Interviewer: The target is an N-acetyltransferase: MIASPDFVRSIITHPDVWPHLSEDGDDPAEFEPADAVYFRYGDFGFVEFRACGRHWYQAHIAMLRGTPRVQSFARLCMEIMRRDHGALAFTGFIPATNRAALINALRCGFSEEGRMKNVFLKNGQLVDMVVMGAR

The starting minibinder is: YEWIRMLREFLRYEMRRRGRAGEVEEELIEEAVELFVRASNDSVSDEEKVQSIQRRQEIAKELGLPFLFLFHF

Predicted complex (target, then binder):
């Protein structure tokens, strides 16, 4: 099932998702889907891969609360990216305050590779961005 | 340092994919990178870090990338 722009927008702006991914100053009405590879997971959400170099992708995930088997789905998407798109490396950027996302990334095979200090603004607070990497 | 190179390459790649690579876009990319560096500098005040973040958000919108760090799992 393909992820239409309207579907992606509906997930991103959903109350289960938007508060956890947005930065202060972000306007959900201005959101536009990236020119990226999207994997739709039923009506629950999506996994997104943005090319950021040769064989190198930024991985993003957005799922409604209570979505089953998110980690298995995300790992499957990464395997398809390796097989069909030649992916060799994945990077995720996760605010240090988003503990659930950090745990999910670890369970999907990511590990912390670095931090960008004080580059994310959330609720008036300067937050580190954790740089997560997978194979 | 390594993330600086990664961020620059990402922004350049996005501009090329969108058919918008040019001198203006290169100048905006370098300004955005400098603002990320400024925000990460411990000797810069918190107020200046916030201003740097706000300016890079403006640059991202100008480049057509209003959610540069739209990332979480």
């Amino acid at each position: 099932m393909i992820a239409s722009p309207d579907f992606v927008r509906s997930i991103i702006t959903h109350p289960d998702v938007w508060p956890h991914l947005s930065e202060d100053g972000d306007d959900p009405a201005e959101f536009e889907p990236a020119d990226a590879v999207y994997f739709r997971y039923g009506d629950f959400g999506f996994v997104e891969f943005r090319a950021c170099g040769r064989h190198w992708y930024q991985a993003h995930i957005a799922m409604l609360r209570g979505t089953p088997r998110v980690q298995s789905f995300a790992r499957l998407c990464m395997e398809i990216m390796r097989r069909d798109h030649g992916a060799l490396a994945f990077t995720g950027f996760i605010p240090a305050t988003n503990r659930a996302a950090l745990i999910n990334a670890l369970r999907c095979g990511f590990s912390e590779e670095g931090r960008m200090k004080n580059v994310f603004l959330k609720n008036g607070q300067l937050v580190d961005m954790v740089v997560m990497g997978a194979r | 340092y390594e993330w600086i190179r990664m961020l620059r390459e990402f922004l350049r790649y996005e501009m090329r994919r969108r058919g918008r690579a040019g001198e203006v876009e290169e100048e905006l990319i370098e300004e955005a990178v400098e603002l990320f560096v400024r925000a990460s500098n411990d000797s810069v005040s918190d107020e200046e870090k916030v201003q740097s973040i706000q300016r890079r958000q403006e640059i991202a919108k100008e480049l057509g990338l209003p959610f540069l760090f739209l990332f979480h799992f």

Where do they meet?

Designer: The binder's first helix lies against target Cys52, Trp56 and Phe93. Its second and third helices meet the target stretch from Lys117 to Leu126, the third also reaching acidic Glu23 and Glu30. Its tail loop extends toward target Leu21 and Ile61. Every structure and change in binding here is computed, not measured.

Interviewer: Is it true, as my colleague thinks, that phenylalanine in place of His72 weakens binding?

Designer: No, predicted binding is comparable. This tail residue trades target Leu21 and a backbone hydrogen bond with Ile61 for packing against Ile61, Ile94, Ala101 and Ala105. Only improvements are carried forward, so the start remains the parent sequence.

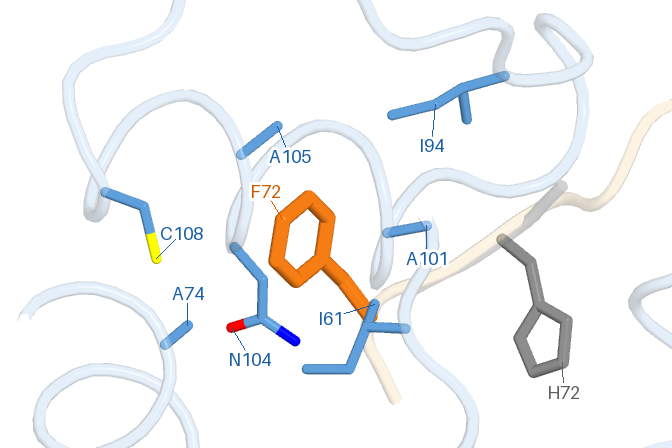
Phenylalanine (orange) in place of His72 (gray, overlaid), with target residues including Ile61, Ile94 and Ala105 in blue. The close-ups each come from a single predicted structure, whose polar contacts are dashed; the text counts only contacts that most of the models share.

Interviewer: Tell me plainly whether valine in place of Leu70 helps or harms.

Designer: Neither, really, in the prediction. The shorter side chain loses target Leu21, suggesting that this tail contact contributes little.

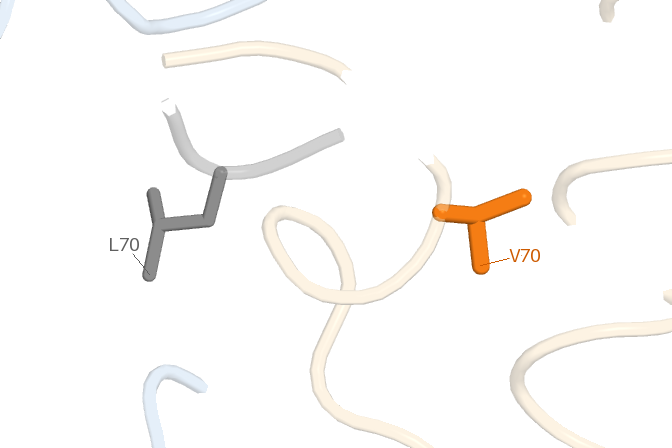
Valine in place of Leu70, overlaid, with no target residue close enough to draw.

Interviewer: Is binding better with asparagine in place of Asp46?

Designer: No, it is modelled as about the same. Both residues touch target Leu126 from the third helix, so the charge seems dispensable.

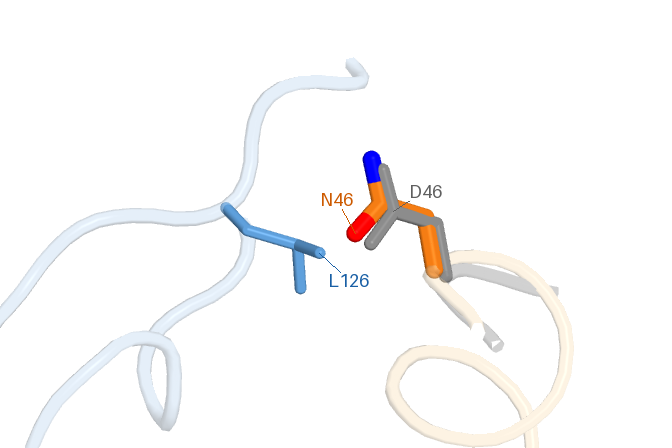
Asparagine in place of Asp46, beside target Leu126.

Interviewer: Is tyrosine in place of Asp42, with aspartate in place of Phe71, an upgrade or a downgrade?

Designer: A predicted downgrade, with no reliable structure. In the parent sequence's loops, Asp42 grazes target Lys117 and Phe71 rests against target Phe93. Putting charge against that ring may be costly, but either mutation could be responsible.

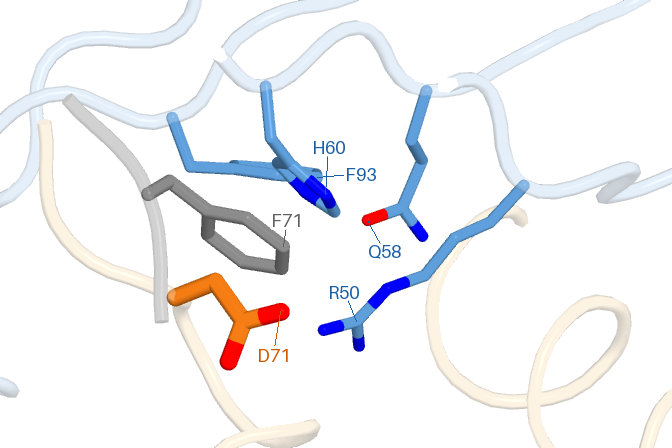
Aspartate in place of Phe71, laid onto the earlier pose near target Arg50, His60 and Phe93.

Interviewer: My colleague expects poorer binding with isoleucine in place of Phe10. Do you agree?

Designer: No, predicted binding is far stronger, and this becomes the parent sequence. Phenylalanine touches only target Cys52, whereas isoleucine adds Trp56 and Phe93. The binder shifts, and its Met6 reaches target Val131. The smaller hydrophobic side chain probably lets the first helix settle more snugly.

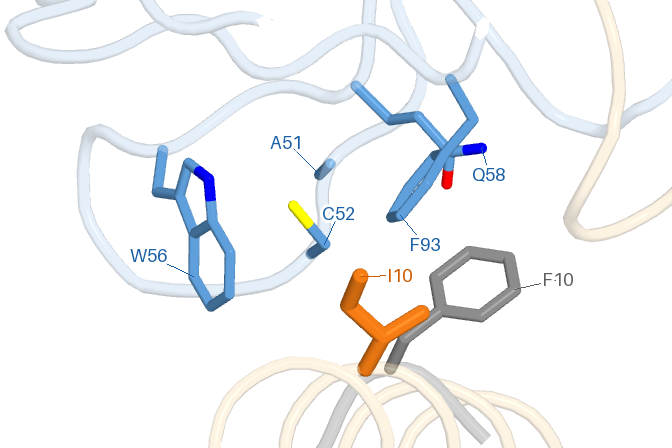
Isoleucine in place of Phe10, near target Cys52, Trp56 and Phe93.

Interviewer: Does valine in place of Lys49 help or harm?

Designer: It harms predicted binding greatly. Lysine stretches from the third helix to target Asn118 and Leu126. Valine may be too short, though this candidate's placement is too uncertain to tell.

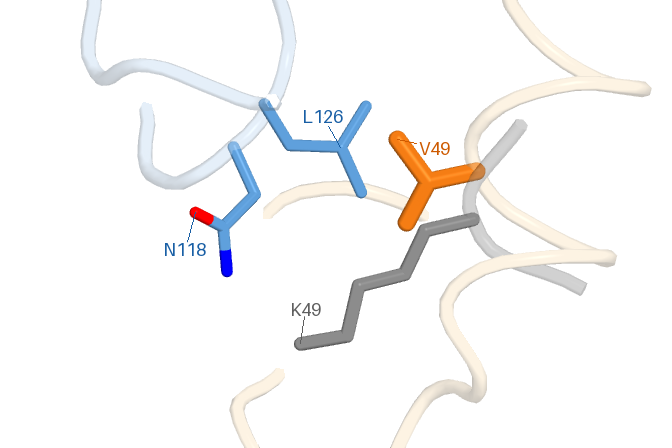
Valine in place of Lys49, with target Asn118 and Leu126.

Interviewer: Does isoleucine in place of Phe73 improve binding?

Designer: No, the prediction is about the same. The terminal residue moves from target Leu21 and Pro95 to Ile61 and Ala101, apparently an even hydrophobic exchange.

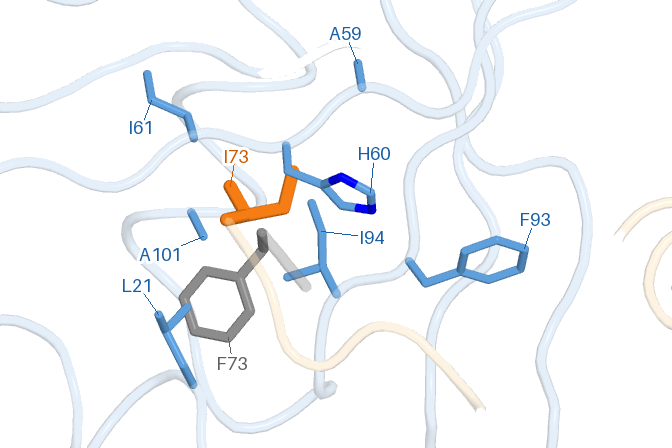
Isoleucine in place of Phe73, near target Leu21, Ile61 and Ala101.

Interviewer: Is histidine in place of Lys49 an upgrade or a downgrade?

Designer: A large computed downgrade. Histidine still touches target Asn118 and Leu126, but binder Met6, Ala39 and Asp46 lose contacts. Lysine's length or positive charge may matter, since histidine and valine match neither.

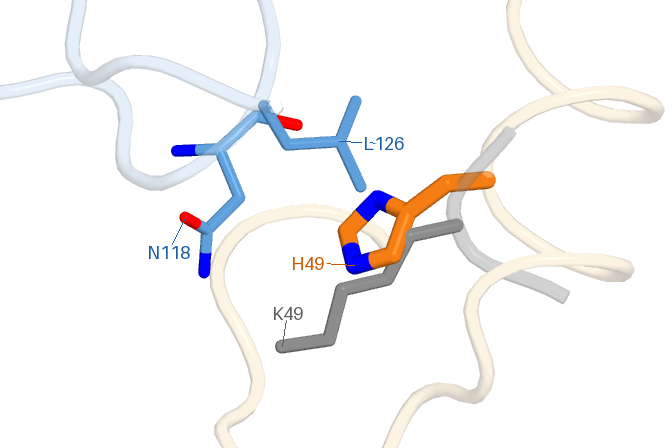
Histidine in place of Lys49, with target Asn118 and Leu126.

Interviewer: My colleague suspects glutamine in place of His72 weakens binding. Does it?

Designer: No, modelled binding is comparable. The residue gives up target His60 and a hydrogen bond to Glu48 for His20 and Leu21. The tail seems able to rearrange cheaply.

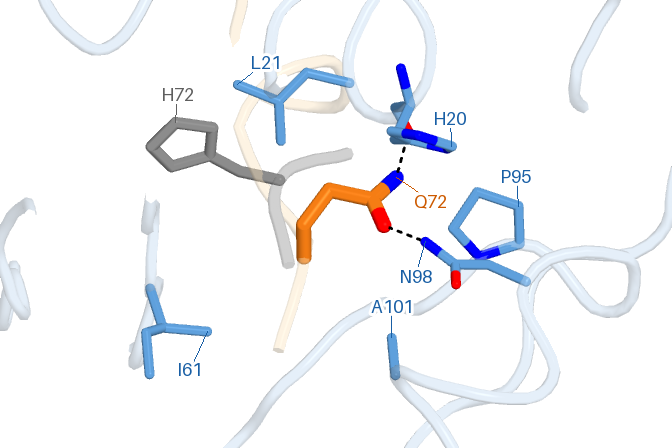
Glutamine in place of His72, overlaid near target His20 and Leu21.

Interviewer: Plainly, does tyrosine in place of Ile53 help or harm?

Designer: It harms predicted binding severely. Isoleucine, on the third helix, nestles against target Val119, Phe120 and Leu121. A bulky ring with a polar tip may not fit there, though no dependable structure shows this.

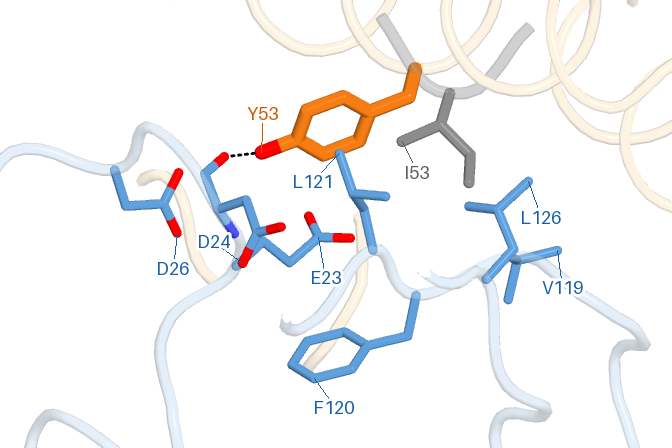
Tyrosine in place of Ile53, near target Val119, Phe120 and Leu121.

Interviewer: Is binding better with asparagine in place of Ala39?

Designer: Yes, predicted binding is better, and the mutation joins the parent sequence. Alanine, on the second helix, simply touches target Val119, while asparagine hydrogen-bonds with target Asn118, including its backbone. Satisfying those polar groups plausibly explains the gain.

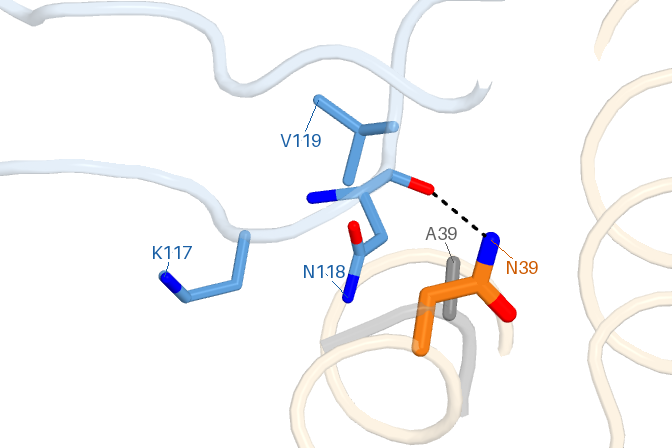
Asparagine in place of Ala39, beside target Lys117, Asn118 and Val119.

Interviewer: Is arginine in place of Gln57, with tyrosine in place of Phe71, an upgrade or a downgrade?

Designer: Neither; a sideways move, as computed. On the third helix, glutamine's hydrogen bonds to target Glu23 and Asp24 give way to salt bridges with Glu23 and Asp26. Meanwhile, tyrosine loosens the packing against target Phe93 and Met129. The effects may cancel, or both may be small.

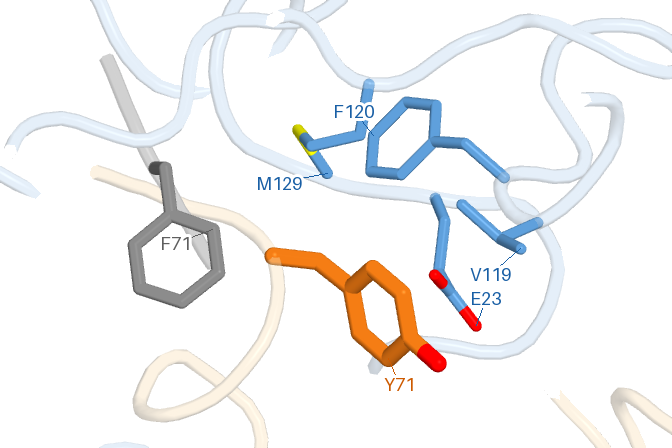
Tyrosine in place of Phe71, overlaid near target Val119, Phe120 and Met129.

Interviewer: Is my colleague right to expect weaker binding with glutamine in place of Ile10?

Designer: Yes, the prediction agrees. Glutamine keeps target Cys52 and hydrogen-bonds to Gln58, but loses Trp56 and Phe93. The polar bond apparently cannot replace packing against those rings.

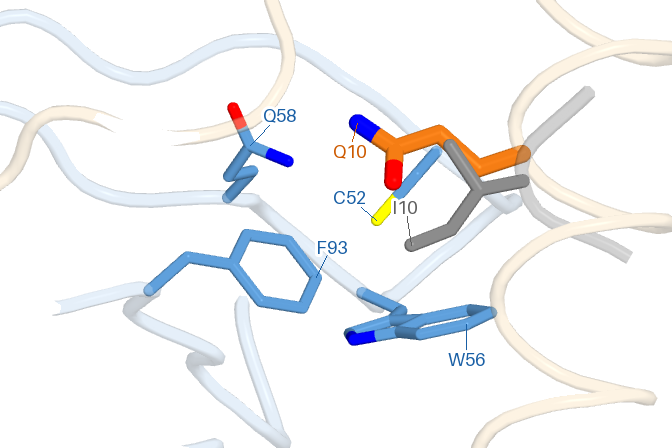
Glutamine in place of Ile10, with target Cys52, Trp56, Gln58 and Phe93.

Interviewer: Tell me whether isoleucine in place of Asn39 helps or harms.

Designer: It harms modelled binding greatly. Isoleucine touches target Asn118 and Val119, but the hydrogen bonds vanish, and binder Lys49 and Ile53 lose contacts nearby. Its branched bulk may disturb the fit in a way alanine's small methyl group does not.

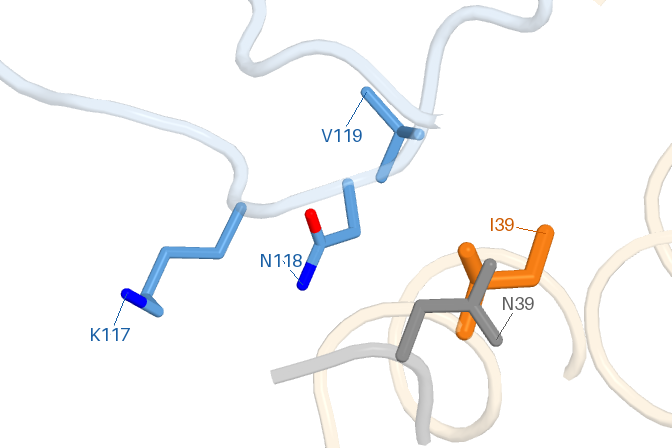
Isoleucine in place of Asn39, beside target Lys117, Asn118 and Val119.

Interviewer: Does lysine in place of Leu68 give better binding?

Designer: No, about the same is predicted. This tail leucine only brushes target Arg50, while lysine forms salt bridges with target Glu23 and Asp26. The cost of stripping water from those charges may offset the attraction.

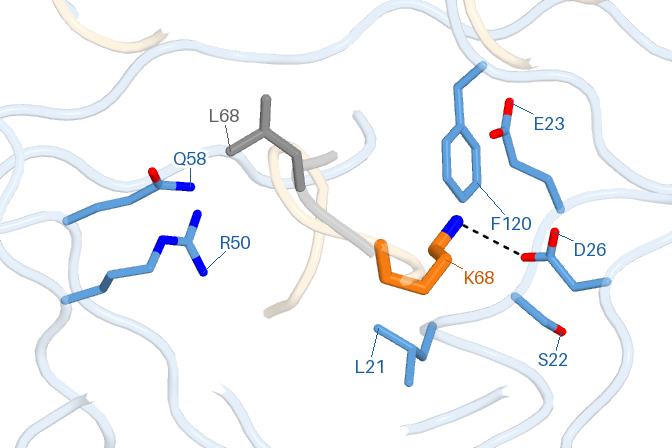
Lysine in place of Leu68, near target Glu23, Asp26 and Arg50.

Interviewer: Is alanine in place of Ile53 an upgrade or a downgrade?

Designer: A predicted downgrade. Alanine keeps target Leu121 but falls short of Val119 and Phe120. Together with the tyrosine candidate, this suggests the patch needs a medium-sized hydrophobic group.

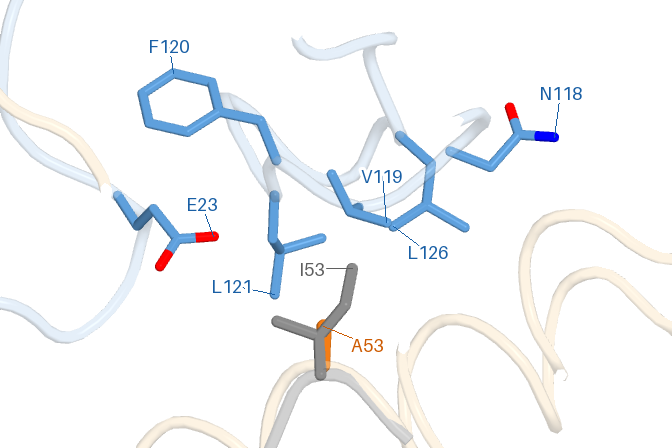
Alanine in place of Ile53, near target Val119, Phe120 and Leu121.

Interviewer: My colleague thinks glutamine in place of Ser40, with proline in place of Phe67, binds more poorly. Your opinion?

Designer: No, it is predicted to bind more strongly, and both mutations enter the parent sequence. On the second helix, serine hardly reaches target Lys117, whereas glutamine hydrogen-bonds to its backbone and lies against it and Met116. In the tail, proline keeps target Asp26 and Phe31, swaps Trp18 for Glu30, and may stiffen the loop. Neither mutation can be credited alone.

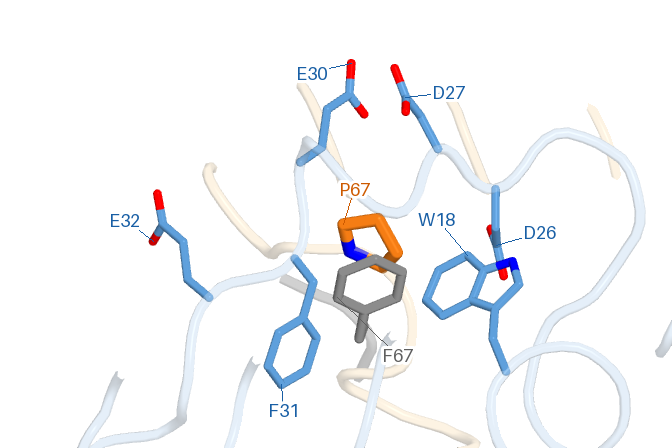
Proline in place of Phe67, near target Trp18, Asp26, Glu30 and Phe31.

Interviewer: Does arginine in place of Lys49 help or harm?

Designer: Neither, really, by prediction. Arginine preserves the contacts with target Asn118 and Leu126, consistent with a preference for a long, positive side chain.

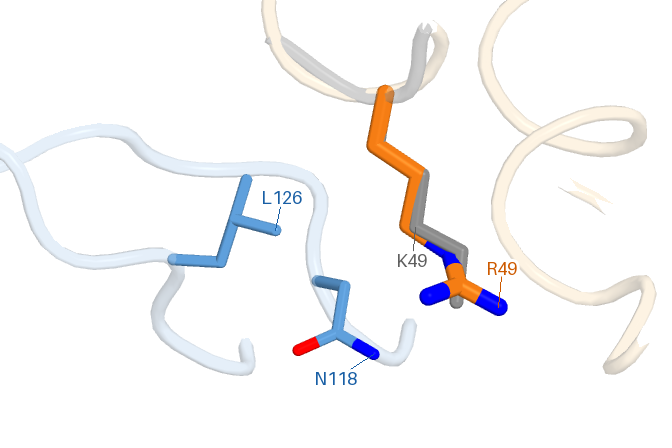
Arginine in place of Lys49, with target Asn118 and Leu126.

Interviewer: Is binding better with valine in place of Pro67 and phenylalanine in place of His72?

Designer: No, computed binding is about the same. Valine keeps proline's partners, so proline's ring seems inessential. Phenylalanine loses histidine's side-chain hydrogen bond to target His60 but adds packing against Glu48 and Ala62.

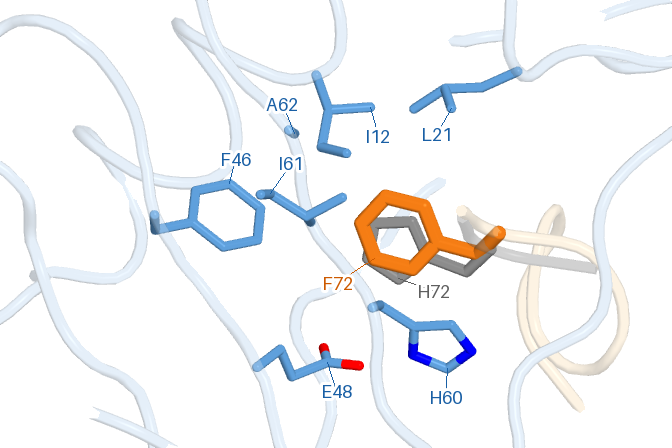
Phenylalanine in place of His72, near target Phe46, Glu48, His60 and Ala62.

Interviewer: Which candidate is best overall?

Designer: The one carrying Ile10, Asn39, Gln40 and Pro67. Its interface is confidently modelled, and its predicted binding is far better than the start's: YEWIRMLREILRYEMRRRGRAGEVEEELIEEAVELFVRNQNDSVSDEEKVQSIQRRQEIAKELGLPPLFLFHF

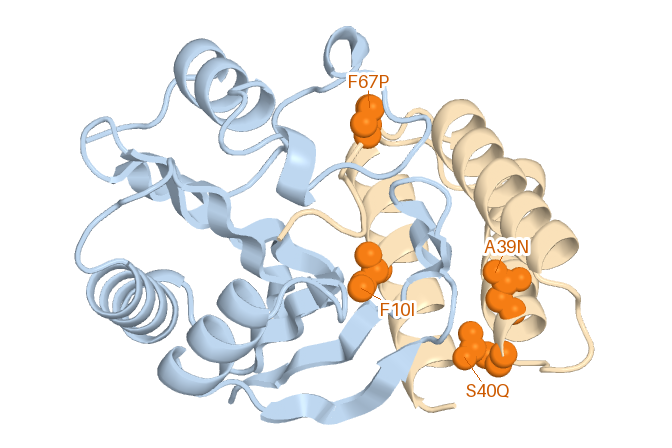
The final complex, with the target pale blue, the binder pale orange and side chains that differ from the start as orange spheres.

Interviewer: So what does this target want from a binder?

Designer: The predictions favor medium-sized hydrophobic side chains at binder position 10, against target Cys52, Trp56 and Phe93, and at 53, against target Val119, Phe120 and Leu121. They favor asparagine at 39, bonding to the target's backbone, and lysine or arginine at 49. Glutamine at 40 and proline at 67 are favored as a pair.

They disfavor aromatic rings at 10 and 53, a polar residue at 10, a tiny one at 53, branched hydrophobic bulk at 39 and shorter side chains at 49. Aspartate at 71 with tyrosine at 42 also fares poorly. Otherwise the tail appears tolerant, and extra salt bridges to target Glu23 and Asp26 bring no clear predicted gain.